The target is a DNA-binding transcriptional regulator of the XRE family, from Bacillota. The site is a mostly helical surface, rich in charged and polar side chains, and the binder is an antibody Fv.

Target sequence: MIVYDRLWNTMTQKGVTQYRLVVNGISHSTLARLKKNQTVNTDTLNKLCSILNCDIEEIVEYRAE

Starting design: VH: EVQLVQSGAEVKKPGESLKISCKGSGYTSTKFRVGWVRQMPGKGLEWMGIIIAKDSQTRYSPSFQGQVTISADKSITTAYLQWSSLKASDTAMYYCARHKEYYDNYYAYWGQGTLVTVSS VL: DIVMTQTPLSSPVTLGQPASISCRSSQSLQNPAGNNQLSWLQQRPGQPPRLLIYKASNRASGVPDRFSGSGAGTDFTLKISRVEAEDVGVYYCMQSNQIPNTFGGGTKVEIK

Predicted starting complex, target first:
Amino acid sequence: MIVYDRLWNTMTQKGVTQYRLVVNGISHSTLARLKKNQTVNTDTLNKLCSILNCDIEEIVEYRAE
Amino acid sequence: EVQLVQSGAEVKKPGESLKISCKGSGYTSTKFRVGWVRQMPGKGLEWMGIIIAKDSQTRYSPSFQGQVTISADKSITTAYLQWSSLKASDTAMYYCARHKEYYDNYYAYWGQGTLVTVSS
Amino acid sequence: DIVMTQTPLSSPVTLGQPASISCRSSQSLQNPAGNNQLSWLQQRPGQPPRLLIYKASNRASGVPDRFSGSGAGTDFTLKISRVEAEDVGVYYCMQSNQIPNTFGGGTKVEIK
């Protein structure tokens, strides 16, 4: 199962708000999907890494079911 | 087992500089975040700031911004807390603390504390 | 900054009886995934803080099951089901949902 728990911690540590994500092209529907650990496009992961200036491992985690 | 070992107690005079250390051991990752916490005599805990060792980014509580410097040396898994000019009001116990995992948001490991006494 | 308010300030307890500590935050501690970013710490006399509870209700490794955390949003509780002599100390709640992280004022648990 792919989860985005790390994303929210990374945002806290870097002082990046959800509003800043929206202004930089992450739609509200995409944010809602991220909050529910639902499927997102890899383009979304590219944008998140760029906005947060971080590596993908700071955004996503695989949890064995 | 993860352990945080802090440098020994310090007795200083106002105006002197000081750098105290927090060395981590018992873990395999060079990625770490170390927070610093002050406890004044008989008082509660105060969060001072954190360093993200991966990119040397620091974040300070507003109360401590410009008052101390937090740094790290990744090669020896050590974080530092430093004053350029100590004041009597800096007399306190100082703790370092670390998240359980790099990506976590809670402090699972705590150093033994470093007592700093500043008196003339 | 998120203000953390702890009550009571002091909790004298008879050995073997329960203790309950309240922590209230000025803002919700839920992150976007719904996880409460609230920790409980124990500080025994002369010792450093020790993590008891993380994410409001998860017991840290090695913490006895007589310690339990509950609550969500802005209201949180730490319970000790049967206080033992080794439980004497000061208990702090701490939020990590926002920088700067902030602590409650502490609750002293002591045996009467």

The site includes target Arg6, Trp8, Asn9, Thr12, Gln13 and Lys14, along with Lys35 and an acidic patch of Asp55, Glu57 and Glu58. Binder residues are labelled VH or VL and numbered sequentially along each chain; all others belong to the target. Every structure and effect described here comes from computational prediction, with nothing measured. Each candidate is built on the best design so far, called the reference.

The first candidate has tryptophan in place of VH Tyr103, which lies against target Arg6, Glu57 and Glu58 and hydrogen bonds to Glu57 and, through its backbone, Asn9. Predicted binding is improved, and this becomes the reference. Tryptophan keeps the backbone bond and the packing with Arg6 and Glu57, while salt bridges form from VH Lys31 to target Asp55 and VH Arg33 to target Glu58. Its broader ring may cover the long side chains here well enough to outweigh the lost hydrogen bond.

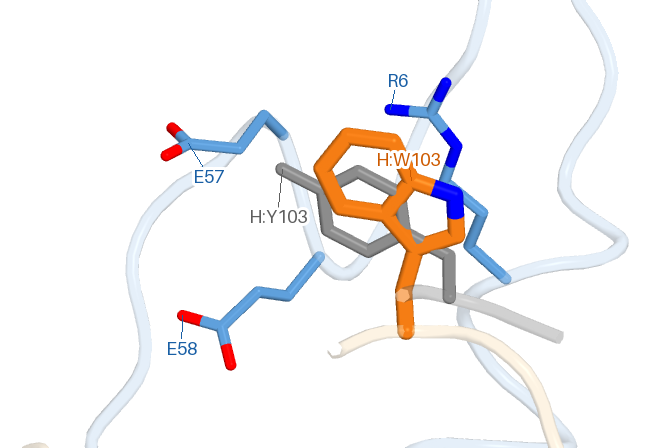
Tryptophan (orange) in place of VH Tyr103 (gray), with target Arg6, Glu57 and Glu58 (blue). Throughout, dashed lines are the polar contacts of just the one model drawn; the text goes by what most predictions agree on, which may be fewer bonds.

Next, glycine goes in place of both VH Asp55, which forms a salt bridge with target Lys14, and VH Arg59, which hydrogen bonds to that lysine's backbone. Predicted binding is essentially unchanged, so the reference stays. Neither glycine holds a contact, but VH Gln57 picks up a hydrogen bond to Lys14, which may compensate.

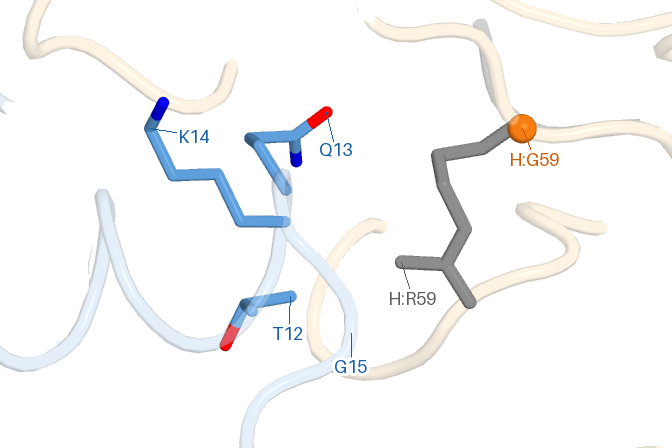
Glycine in place of VH Arg59, with target Thr12, Gln13, Lys14 and Gly15.

Arginine in place of VL Ser96, which only grazes target Thr12, is predicted to weaken binding and is dropped. The arginine merely brushes Thr12 and Gln13, and VH Arg33 loses its bridge to Glu58. The replacement seems to add bulk and charge without finding a partner.

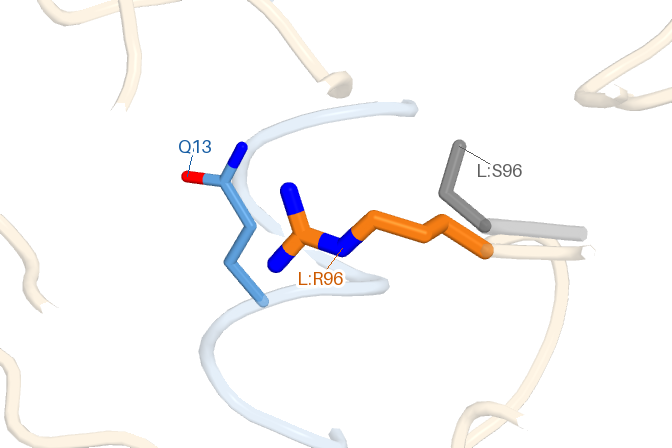
Arginine in place of VL Ser96, with target Gln13.

Another candidate has leucine in place of VL Ile99, which rests against target Gln13. Predicted binding is about the same, and the reference stands. Leucine lies against both Thr12 and Gln13, so the two similar hydrophobic side chains appear interchangeable in this setting.

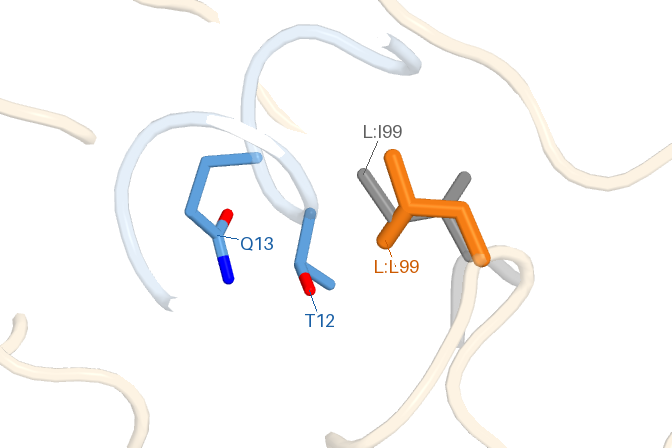
Leucine in place of VL Ile99, with target Thr12 and Gln13.

Phenylalanine in place of VH Ile52 comes with aspartate in place of VH Gln57. The isoleucine touches target Gln13 and Lys14, and the glutamine touches Lys14. The pair is predicted to strengthen binding and is carried forward. Phenylalanine covers the same two residues, and aspartate forms a salt bridge with Lys14. The larger packing surface, the complementary charge or both could be responsible.

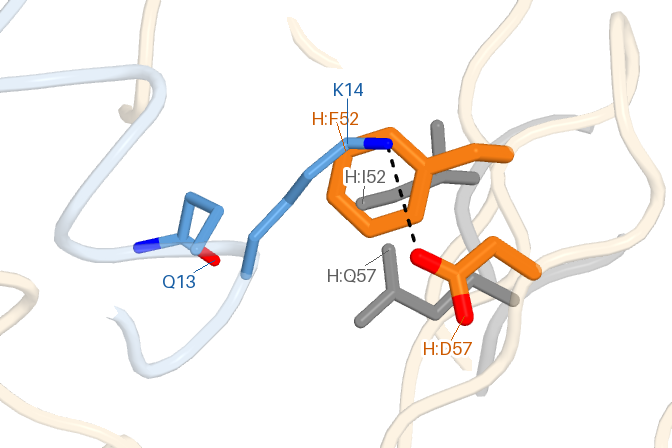
Phenylalanine in place of VH Ile52 and aspartate in place of VH Gln57, with target Gln13 and Lys14.

Methionine is then tried in place of VH Trp103, which covers target Arg6 and Glu57, together with valine in place of VL Pro32, which sits against target Trp8 and Lys35. Predicted binding is reduced, and neither is kept. Valine retains the proline's partners. Methionine keeps Arg6 and the backbone bond to Asn9 but loses Glu57, as does neighbouring VH Tyr102. A flexible chain may be a poor substitute for the flat ring, though valine could share the cost.

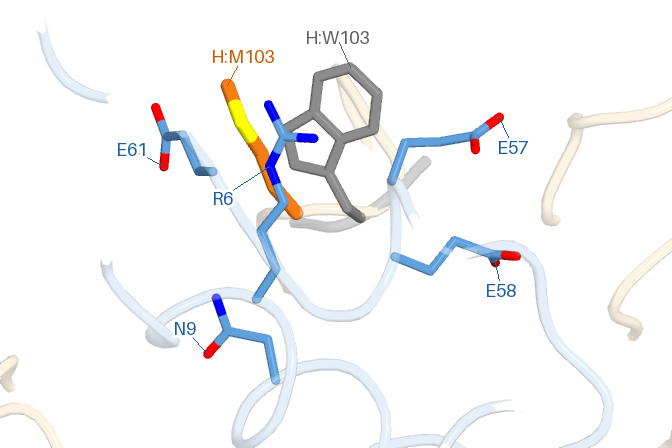
Methionine in place of VH Trp103, with target Arg6, Asn9, Glu57 and Glu58.

The next candidate has aspartate in place of VH Lys54, the salt bridge partner of target Asp55, and threonine in place of VL Ser96, whose backbone now hydrogen bonds to Gln13. Together they reduce predicted binding and are set aside. The aspartate has no stable contact, and the threonine only skims Thr12. Turning a positive charge negative beside an acidic patch is a plausible cause, but it is not tested alone.

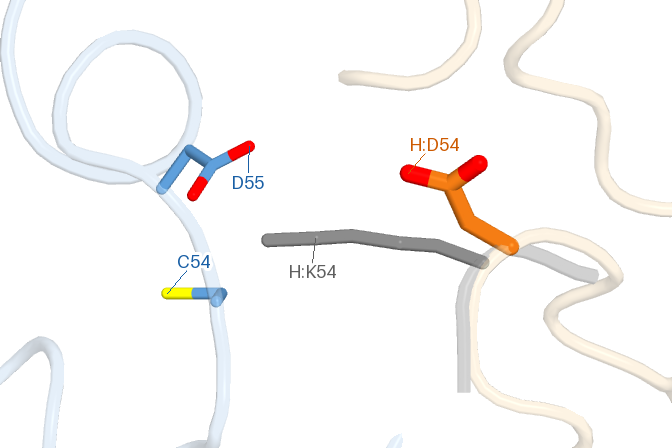
Aspartate in place of VH Lys54, with target Cys54 and Asp55.

Histidine in place of VL Asn35, which lightly touches target Asp5, is paired with leucine in place of VL Ile99, now against Gln13 and Gly15. Predicted binding is improved, making this the new reference. Both new side chains make only glancing contact. Elsewhere, the backbone of VH Asp104 gains a hydrogen bond to Asn9, VH Arg33 leaves Glu58 for Gln13, close to the like charge of Lys14, and VH Phe52 loses its packing. These mixed shifts do not clearly explain the gain. Leucine alone made no difference earlier, but on a different reference, so histidine cannot simply take the credit.

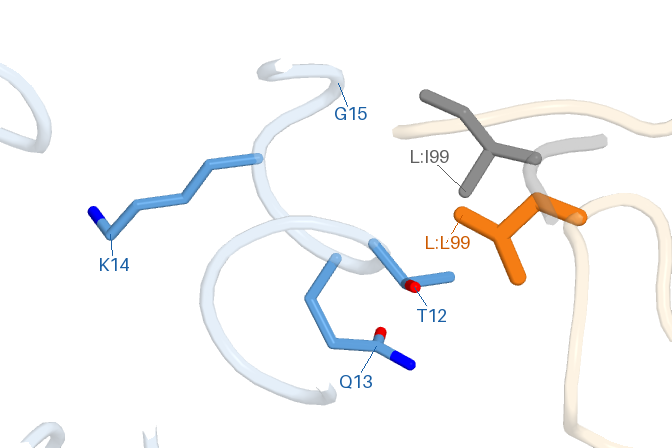
Leucine in place of VL Ile99, with target Thr12, Gln13, Lys14 and Gly15.

Tyrosine goes in place of VH Asp55, which by now scarcely reaches target Lys14. The replacement is predicted to weaken binding and is not kept. Tyrosine lies against target Asn53 and Cys54 and hydrogen bonds to target Asp55, but VH Asp104 loses its bond to Asn9. Accommodating the ring may shift the binder at a cost that the new contacts do not repay.

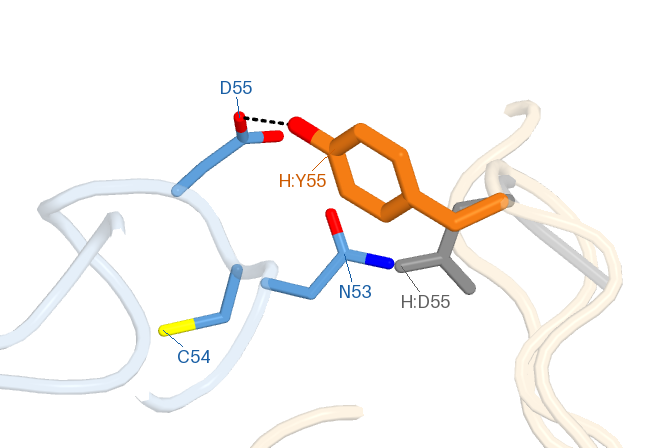
Tyrosine in place of VH Asp55, with the old binder overlaid on the new pose beside target Asn53, Cys54 and Asp55.

Tyrosine in place of VH Trp103, on target Arg6 and Glu57, is combined with glutamine in place of VL Pro32, on Trp8 and Lys35. Predicted binding is greatly reduced, and the reference holds. Glutamine keeps the proline's partners, while tyrosine touches and hydrogen bonds to Arg6 but loses Glu57 and Asn9. The first candidate already favors tryptophan over tyrosine, and losing proline's rigidity may add to the penalty.

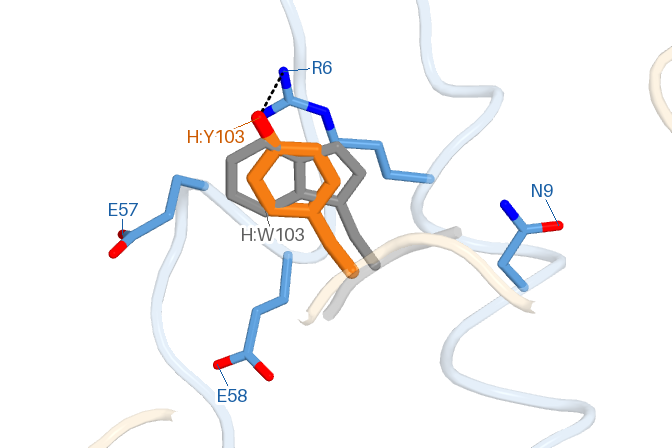
Tyrosine in place of VH Trp103, with target Arg6, Asn9, Glu57 and Glu58.

Phenylalanine in place of VL Ala60, which has no lasting contact with the target, leaves predicted binding about level and is not adopted. The ring makes no contact either, probably because it is too far from the site.

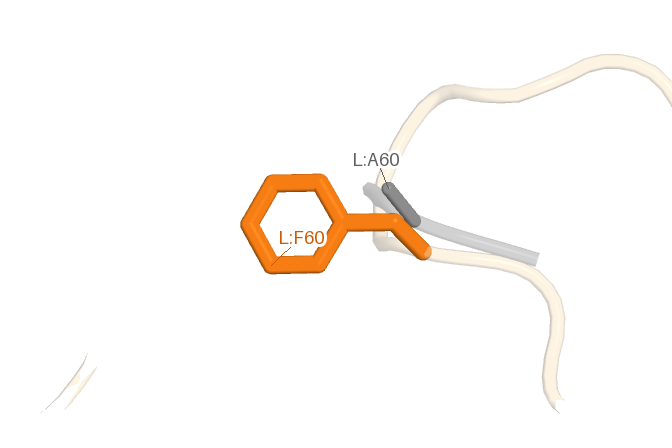
Phenylalanine in place of VL Ala60, with no target residue near enough to draw.

Threonine is tried in place of VH Asp104, whose backbone hydrogen bonds to target Asn9. This is predicted to weaken binding sharply, so aspartate stays. The threonine's backbone bonds to Gln13 instead, and VH Trp103 comes off Glu57. Since the original bond is through the backbone, aspartate may matter for a loop shape that the branched threonine disturbs.

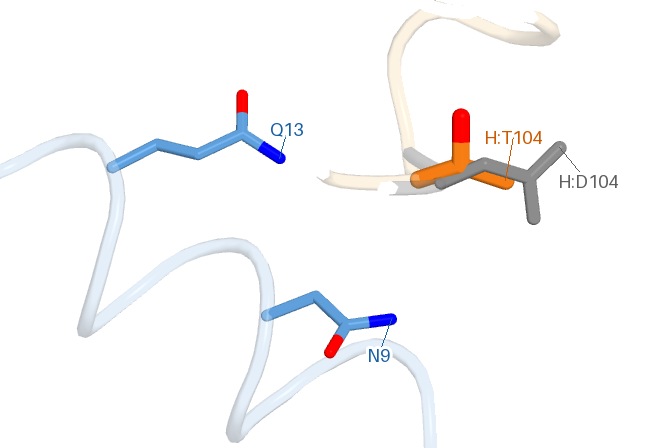
Threonine in place of VH Asp104, with target Asn9 and Gln13.

Serine in place of VH Thr30 and leucine in place of VH Lys100 alter two positions without stable target contacts. Predicted binding is reduced, and both are discarded. Neither new residue engages the target, yet the bond from VH Asp104 to Asn9 disappears. An indirect effect on loop shape is possible, from either replacement.

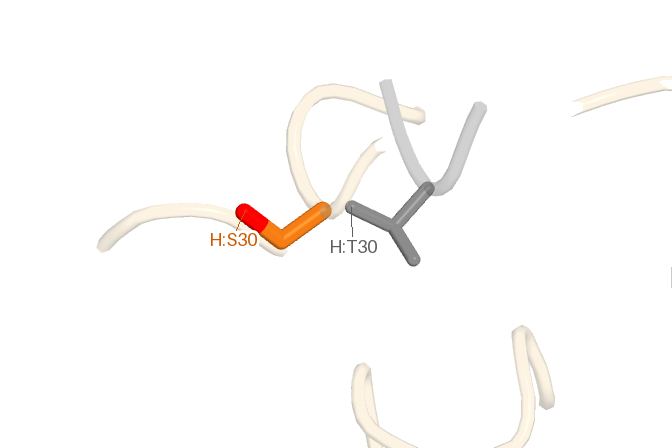
Serine in place of VH Thr30, with no target residue near enough to draw.

Another candidate joins threonine in place of VH Asp104, the backbone partner of target Asn9, with threonine in place of VL Ser96, currently clear of the target. Predicted binding is much reduced, and the reference is retained. VL Thr96 gains a backbone bond to Gln13, but VH Thr104 and VH Asn105 no longer bond to Asn9, and VH Trp103 loses Glu57. The VH replacement causes a large drop alone and is probably enough to explain this one.

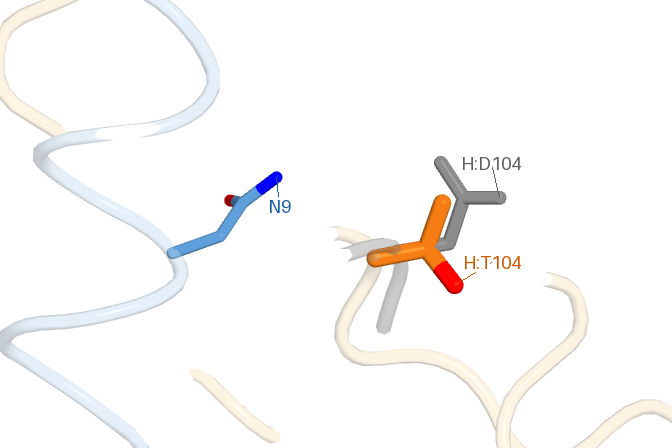
Threonine in place of VH Asp104, with target Asn9.

Lysine goes in place of VL Pro32, which nestles against target Trp8 and Lys35. A large reduction in predicted binding follows, and proline remains. The lysine keeps Trp8 but loses Lys35. Repulsion between the two lysines is a likely reason, perhaps along with a looser loop.

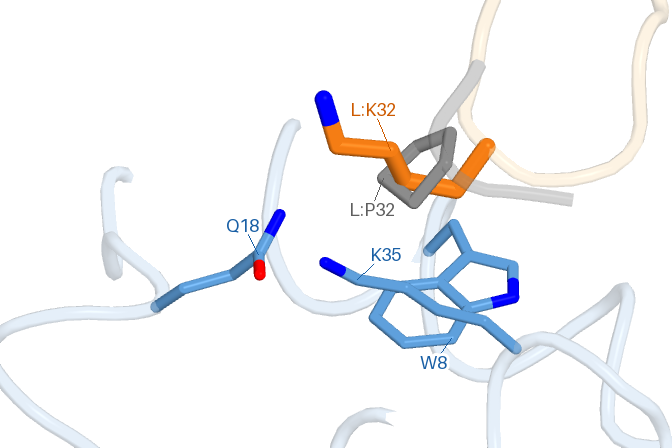
Lysine in place of VL Pro32, with target Trp8, Gln18 and Lys35.

With leucine in place of VH His99, which just reaches target Gln13, predicted binding is practically unchanged, and the reference stays. Leucine's contact is equally faint. VH Asp104 loses its bond to Asn9, possibly offset by a new backbone bond from VL Asn97 to Thr12 and by VL Leu99 settling against Gln13.

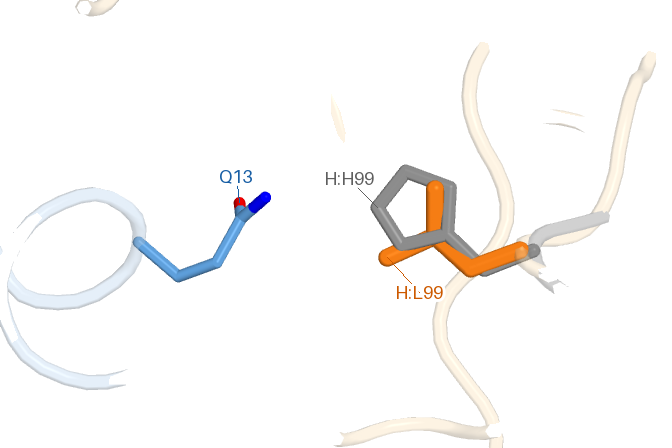
Leucine in place of VH His99, with target Gln13.

Glutamine in place of VH Asp57, now only brushing target Gln13 and Lys14, comes with phenylalanine in place of VL Asn31, at the edge of Trp8. The pair is predicted to weaken binding greatly and is rejected. The binder cannot be placed on the target with confidence, so there are no reliable contacts to explain the drop or assign it to either replacement.

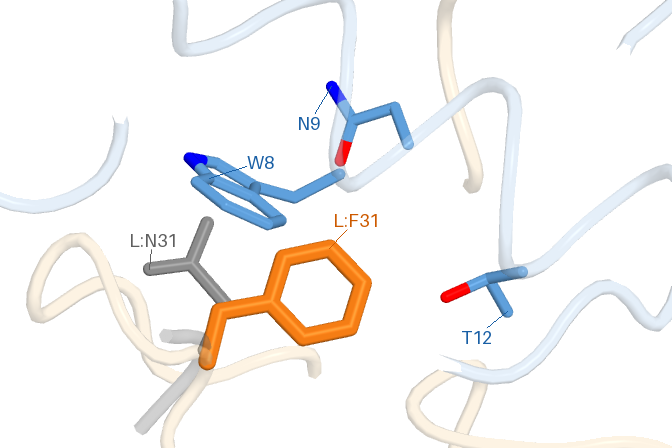
Phenylalanine in place of VL Asn31, with target Trp8, Asn9 and Thr12.

The best design overall is the eighth candidate, which differs from the start by VH Phe52, VH Asp57, VH Trp103, VL His35 and VL Leu99. Its predicted binding is greatly improved over the start, and its interface is modelled with confidence.

Final design: VH: EVQLVQSGAEVKKPGESLKISCKGSGYTSTKFRVGWVRQMPGKGLEWMGIIFAKDSDTRYSPSFQGQVTISADKSITTAYLQWSSLKASDTAMYYCARHKEYWDNYYAYWGQGTLVTVSS VL: DIVMTQTPLSSPVTLGQPASISCRSSQSLQNPAGHNQLSWLQQRPGQPPRLLIYKASNRASGVPDRFSGSGAGTDFTLKISRVEAEDVGVYYCMQSNQLPNTFGGGTKVEIK

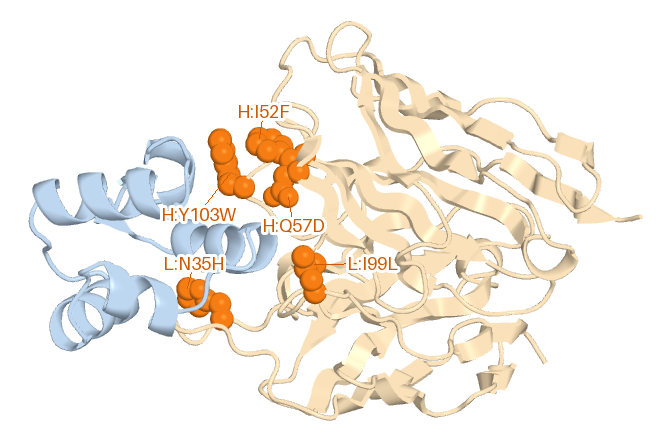
The whole final complex, with the target pale blue, the binder pale orange and the side chains that differ from the start as orange spheres.

Against this target, the predictions favor an interface centred on the third VH binding loop. A broad aromatic side chain, VH Trp103, covers target Arg6 and Glu57, VH Tyr102 engages Glu57 and Glu58, and VH residues 103 to 105 hydrogen bond to Asn9, with aspartate preferred to threonine at VH 104. Positive side chains, VH Lys31 and VH Lys54, meet the acidic patch, and the compact, uncharged VL Pro32 fits against Trp8 and Lys35. VH Arg33 and VH Arg59 reach Gln13 and Lys14, though the latter arginine appears dispensable in an earlier reference. VH Phe52 with VH Asp57, and VL His35 with VL Leu99, are favored as pairs despite little direct contact in the final model.

The predictions disfavor a smaller side chain at VH 103, threonine at VH 104, lysine at VL 32, arginine at VL 96, tyrosine at VH 55 and, less certainly, a negative charge at VH 54. Extra contacts at the margins do not appear to pay when they unsettle the hold on target Asn9 and Glu57.